# Substitutions in a nanobody against a DUF5659 domain-containing protein

Target, DUF5659 domain-containing protein: MKKQLTKEDFFYCYDKKLAYYLRHLKGIEYITKAKSIHNGFIFYLFLKTDELQKSIEEYKRINS

Starting nanobody (VHH), numbered sequentially along the chain: EVQLQASGGGLVQAGGSLRLSCAASGSNFELLVMAWYRQSPGKERELVAKSLGGLTKYADSVKGRFTISNDAAKNTVDLQMNSLKPEDTAVYYCNADLSLLTGDDSPDNQVWGQGTQVTVSS

Folding the sequences together gives this model.
Amino acid sequence: MKKQLTKEDFFYCYDKKLAYYLRHLKGIEYITKAKSIHNGFIFYLFLKTDELQKSIEEYKRINS
Amino acid sequence: EVQLQASGGGLVQAGGSLRLSCAASGSNFELLVMAWYRQSPGKERELVAKSLGGLTKYADSVKGRFTISNDAAKNTVDLQMNSLKPEDTAVYYCNADLSLLTGDDSPDNQVWGQGTQVTVSS
Repeated sequence: MKKQLTKEDFFYCYDKKLAYYLRHLKGIEYITKAKSIHNGFIFYLFLKTDELQKSIEEYKRINS
Repeated sequence: EVQLQASGGGLVQAGGSLRLSCAASGSNFELLVMAWYRQSPGKERELVAKSLGGLTKYADSVKGRFTISNDAAKNTVDLQMNSLKPEDTAVYYCNADLSLLTGDDSPDNQVWGQGTQVTVSS
């Protein structure tokens, strides 16, 4: 059975270093790169997967 | 502007070890994505190892044998190469990707050092 996607299934990544790590070191593709109308900052949109969550936790443990 | 100076290559017997070092001039070393690439005659340049502030990626062919490490105090990135094989023979290039510093993905963000020859004899 396929899971219905909700807003909580997405990660808005404003951290350029984290986005670079996910894209280029972990090979995790983003859905889109965009600019927030609210604050003008650029973000990368990712689908939250188990791999993404593990990679973010690895990033946090290593990169203070 | 960022400039790269590589050193440490040479001739070594199979099973031996070498350590390559790459010094980066300029500022903002922690925003540089440092990497080592290699190129054998007749082949395309391939990624060996990449480092971003302690986060690493390795080519499958070198995992467990090679280690990339950064020293922000010295602005260097080193490649420790253990258990060398004749297949590791290549010209090794240090690379810096400035994309985090400049904020864009321009190919002008790629800075290359001079190659250093590594030769592994059987």

All structures and binding outcomes reported here were computed by models; none was measured in an experiment.

1. The first variant carried K50R, in CDR2 of the binder. It ranked worse than the starting design, which remained the parent sequence. K50 had rested against the target's L25, but with R50 the model settled on no reliable placement, so the new contacts could not be read. Both side chains are positively charged, so charge alone did not preserve the predicted binding; the bulkier end of arginine may have fitted less well beside L25.

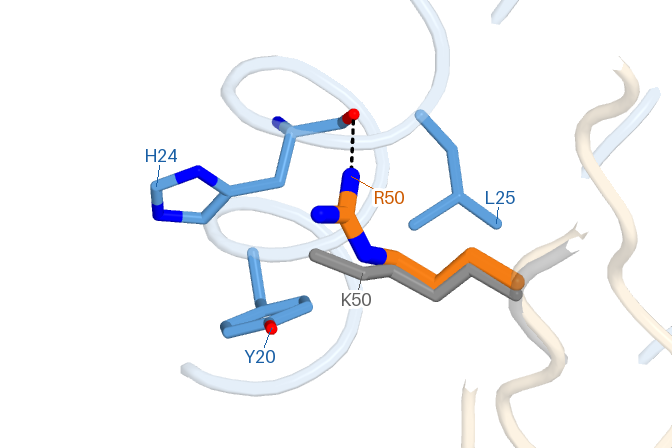
Close-up of K50R, with the old side chain in gray, the new one in orange and the target's Y20, H24 and L25 in blue. Only one of the repeated predictions is pictured each time, with dashes for its possible hydrogen bonds; the discussion ignores those that don't recur across predictions.

2. L100M, in CDR3, was predicted to bind more tightly than the starting design and became the new parent sequence. L100 had packed against the target's K16, K17 and Y20. M100 kept all three contacts, and its backbone added a hydrogen bond to K16. Nearby, the binder's K50 gained a hydrogen bond to the backbone of H24, while D97 lost its hydrogen bond to Y20. Methionine is about as greasy as leucine but longer and more flexible, which may have helped it settle among these side chains.

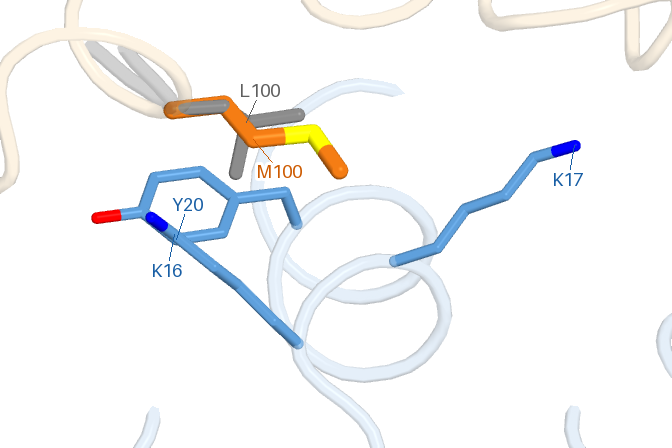
Close-up of L100M, with the old binder laid onto the new pose and the target's K16, K17 and Y20 drawn.

3. The next substitution, L52F in CDR2, was predicted to bind much more weakly, and the parent sequence was kept. L52 had sat against the target's K17, Y20 and Y21. With F52 the model gave no dependable pose, so its contacts are unknown. Phenylalanine is also hydrophobic, which suggests that its larger, rigid ring, rather than a loss of greasiness, was the difficulty.

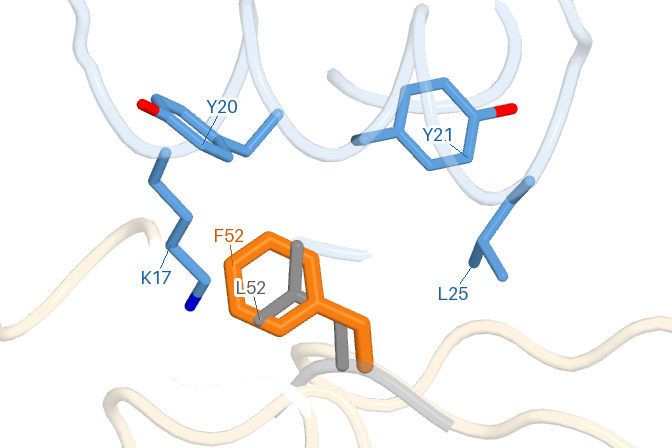
Close-up of L52F, with the target's K17, Y20, Y21 and L25 drawn.

4. G54R, also in CDR2, ranked better than the parent sequence and replaced it. G54 had made no lasting contact with the target, whereas the side chain of R54 formed a hydrogen bond to the backbone of I62. A likely reason is reach: glycine has no side chain to offer, and a long polar one could extend to the target's surface.

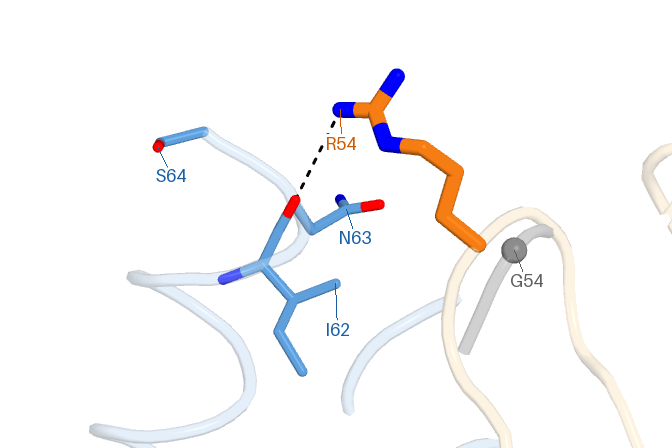
Close-up of G54R, with the target's I62, N63 and S64 drawn.

5. With K57F, in CDR2, the variant was predicted to bind much more weakly, and it was not carried forward. K57 had lain against the target's L25. The model found no trustworthy position for the variant, so what F57 would touch cannot be said. The change replaced a flexible, charged chain with an uncharged aromatic ring, and the loss of the positive charge may have mattered.

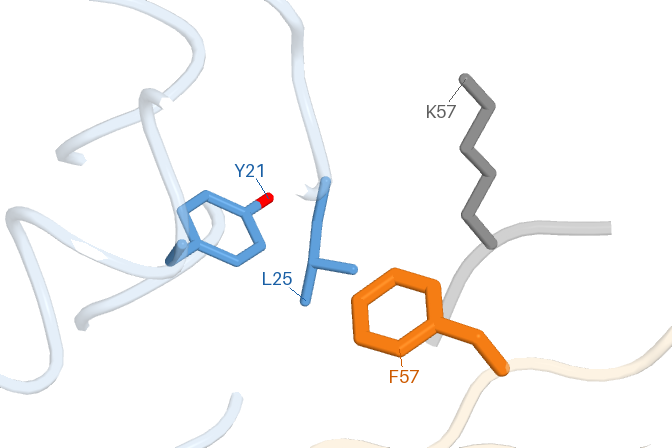
Close-up of K57F, with the target's Y21 and L25 drawn.

6. S99N, in CDR3, ranked worse, leaving the parent sequence unchanged. S99 had formed a hydrogen bond to the target's H24; N99 lay against Y20 instead. The binder's D105 gained a hydrogen bond to Y30, but M100 lost its packing on K17. Asparagine is larger than serine, and its extra bulk may have disturbed the neighboring M100.

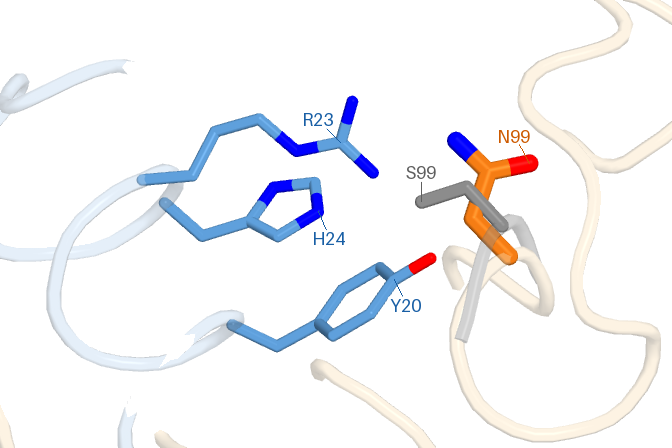
Close-up of S99N, with the target's Y20, R23 and H24 drawn.

7. The variant with L55E, in CDR2, was predicted to bind much more weakly, so L55 was retained. This leucine had packed against the target's Y21, Y59 and I62, a largely hydrophobic surface. No reliable pose was obtained with E55. The probable cause is the placement of a negative charge where a greasy side chain had been.

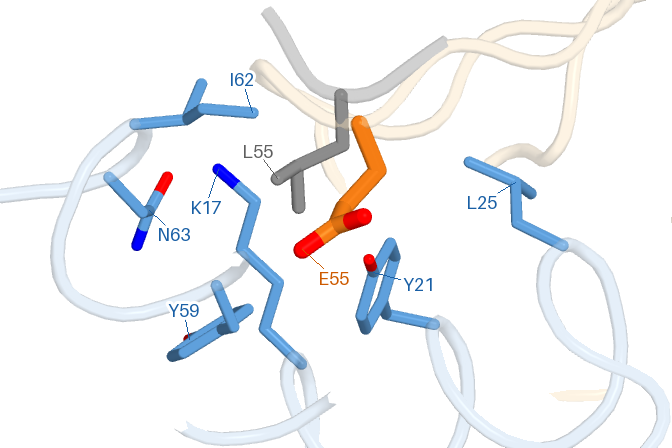
Close-up of L55E, with the variant laid onto the earlier design's pose and the target's K17, Y21, L25, Y59, I62 and N63 drawn.

8. K57I returned to position 57 in CDR2 and again ranked far worse, so the parent sequence stood. I57 still packed against the target's L25, as K57 had, while the binder's D97 lost its contact with H24. Hydrophobic contact with L25 was therefore not enough. As with K57F, the variant lacked lysine's positive charge, which may be what this position needs.

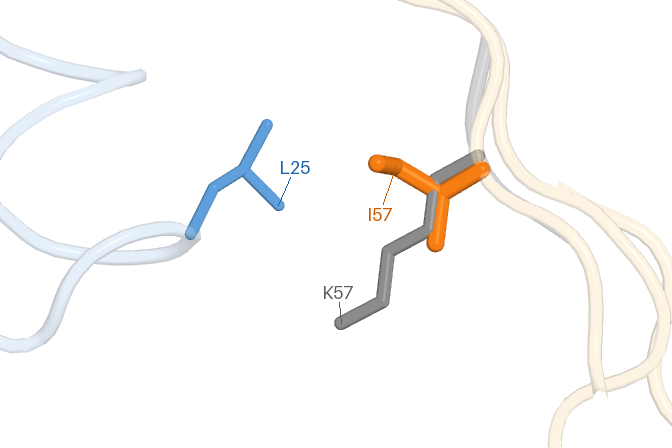
Close-up of K57I, with the old binder laid onto the new pose and the target's L25 drawn.

9. G53A, in CDR2, was predicted to bind more weakly and was not carried forward. Both G53 and A53 made only marginal contact with the target's K17, but the adjacent L52 lost its packing on that same lysine. Alanine adds a single methyl group, and even that small increase in size may have been enough to disturb L52.

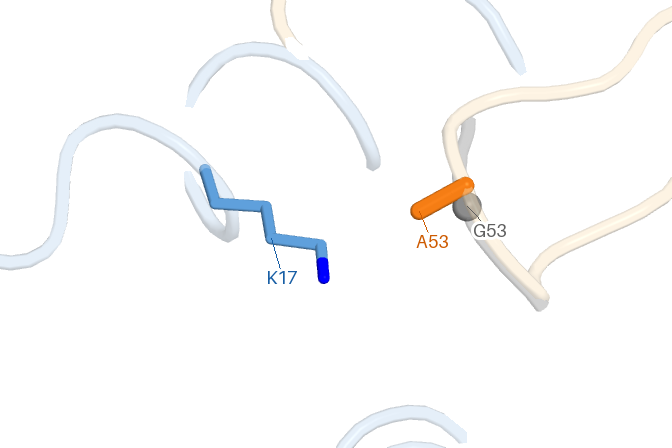
Close-up of G53A, with the target's K17 drawn.

10. The variant G103D + D105S + S106D changed three CDR3 positions at once. It was predicted to bind more tightly than the parent sequence and took its place. G103 had offered only a backbone hydrogen bond to the target's K33. D103 kept that bond and added a salt bridge with K33, hydrogen bonds to Y20 and Y44, and packing on K16. D105 had formed a salt bridge with R23, which S105 did not replace, and position 106 made no lasting contact before or after. The binder's D104 gained packing on Y20 and a hydrogen bond to it. An acidic side chain beside a lysine is a plausible source of the gain, but the three substitutions were not separated.

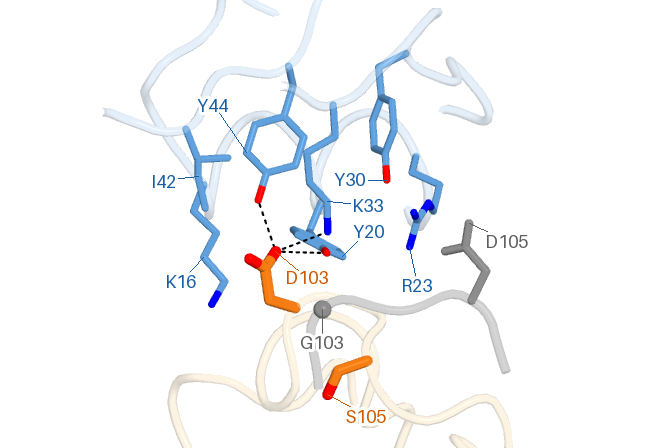
Close-up of G103D and D105S, with the target's K16, Y20, R23, Y30, K33, I42 and Y44 drawn.

11. T56V, in CDR2, ranked about level with the parent sequence, which was retained. T56 and V56 alike only grazed the target's L25. The two side chains are similar in size, so exchanging a hydroxyl for a methyl group probably altered little at this edge of the interface.

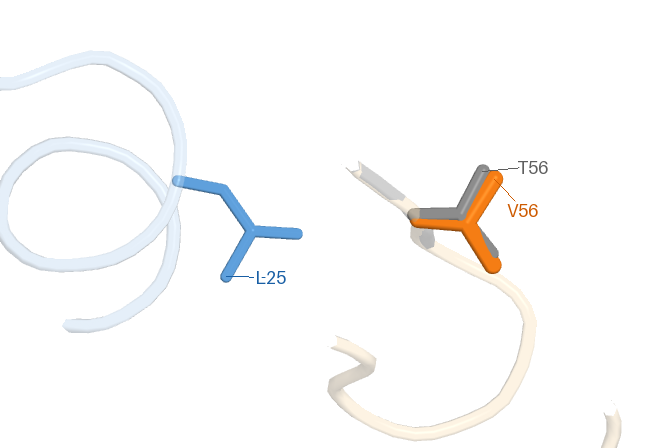
Close-up of T56V, with the target's L25 drawn.

12. P107D, in CDR3, was predicted to bind much more weakly, and P107 was kept. Neither residue made a lasting contact with the target. Elsewhere, D103 and D104 lost their hydrogen bonds to Y20, and D104 also lost its packing there. Those losses accompany the poorer ranking, but the contacts do not show how position 107 would have caused them.

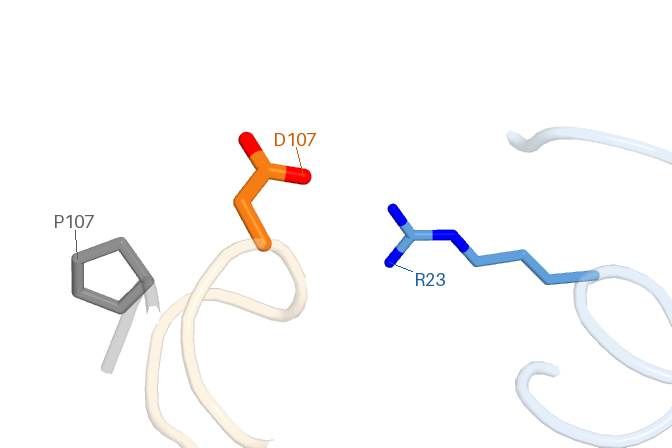
Close-up of P107D, with the target's R23 drawn.

13. N28G, in CDR1, made no clear difference to the predicted binding, and the parent sequence was retained. Position 28 had no lasting contact with either residue. The binder's D103 lost its packing on K16 and its hydrogen bond to Y20, yet the ranking held; the contacts do not explain why.

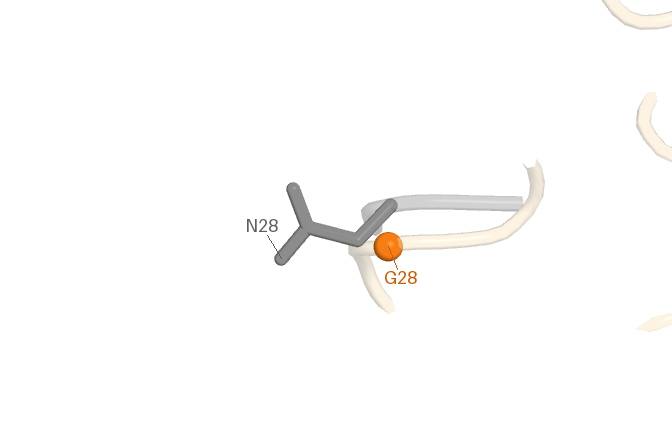
Close-up of N28G, with no target residue close enough to be drawn.

14. L31D + T56V + L98K combined changes in CDR1, CDR2 and CDR3. This variant ranked far worse and was not carried forward. Positions 31 and 98 had no lasting contact with the target before or after, and V56 only brushed L25. Among other shifts, K50 lost its hydrogen bond to the backbone of H24, and M100 lost its backbone hydrogen bond to K16. T56V alone had been neutral, so suspicion falls on L31D, L98K or their combination.

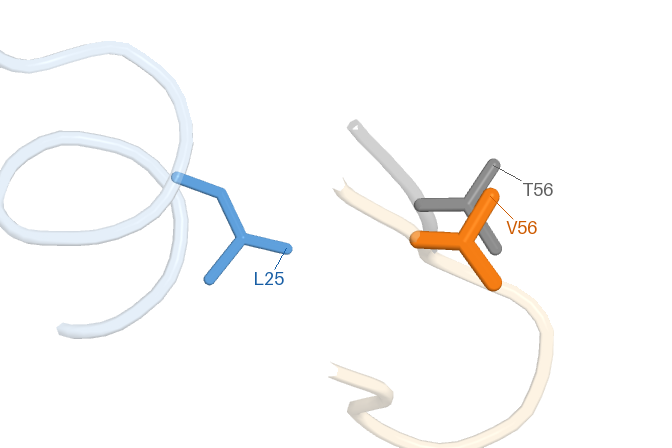
Close-up of T56V in the L31D + T56V + L98K variant, with the target's L25 drawn.

15. T56V + L98K + P107D was predicted to bind about as well as the parent sequence, which stayed in place. None of the three positions gained a lasting contact of its own. S99 formed hydrogen bonds to the target's R23 and H24 but lost its packing on Y20. L98K was thus tolerated in this setting, as was P107D despite its poor result alone; the contacts do not settle why.

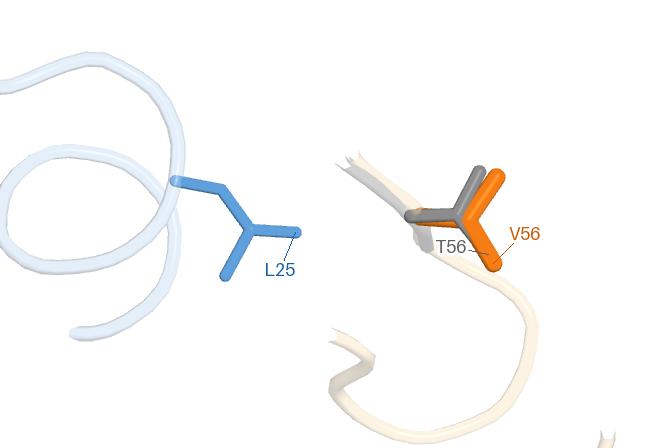
Close-up of T56V in the T56V + L98K + P107D variant, with the target's L25 drawn.

16. R54E, in CDR2, ranked on a par with the parent sequence, and R54 was retained. R54 had made a hydrogen bond to the backbone of I62, whereas E54 only skimmed that residue. D104 meanwhile gained a backbone hydrogen bond to Y20. Reversing the charge had little predicted effect, so a positive charge does not appear essential here.

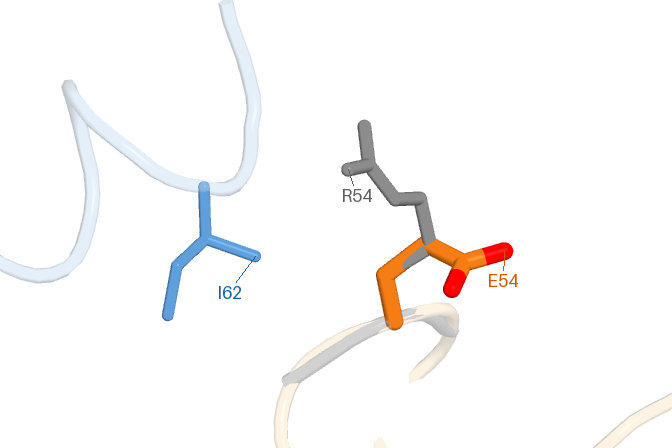
Close-up of R54E, with the target's I62 drawn.

The best design was the variant from the tenth trial, carrying L100M, G54R, G103D, D105S and S106D. It was predicted to bind far more tightly than the starting nanobody, with moderate confidence in its modelled interface.

Final nanobody: EVQLQASGGGLVQAGGSLRLSCAASGSNFELLVMAWYRQSPGKERELVAKSLGRLTKYADSVKGRFTISNDAAKNTVDLQMNSLKPEDTAVYYCNADLSMLTDDSDPDNQVWGQGTQVTVSS

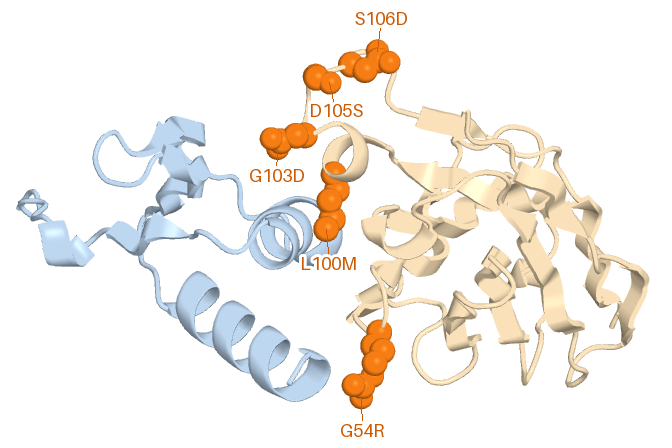
The whole final complex, with the target in pale blue, the binder in pale orange and the side chains that differ from the start as orange spheres.

For this target, the predictions favor a binder whose CDR2 supplies compact hydrophobic side chains flanked by lysines. Leucine suited position 52, against K17 and Y21, and position 55, against Y21, Y59 and I62; a bulky ring at the former and a negative charge at the latter were both unfavorable. Lysine was preferred at positions 50 and 57, beside L25. Arginine did not substitute for it at 50, nor did isoleucine or phenylalanine at 57. Glycine was better than alanine at 53. Position 54 gained from arginine over glycine, though glutamate later ranked about the same.

In CDR3, the predictions favor a flexible hydrophobic residue, methionine, at position 100 against K16, K17 and Y20, and a small serine at 99. Acidic residues suit the stretch facing the target's basic and tyrosine side chains: D103 met K33, Y20 and Y44, while D104 met R23, Y20 and Y30. The benefit of D103 is inferred from a triple change and was not isolated. Positions 28 and 56 tolerated the substitutions tried. L31D is best treated with caution, as is P107D, whose effect depended on what accompanied it.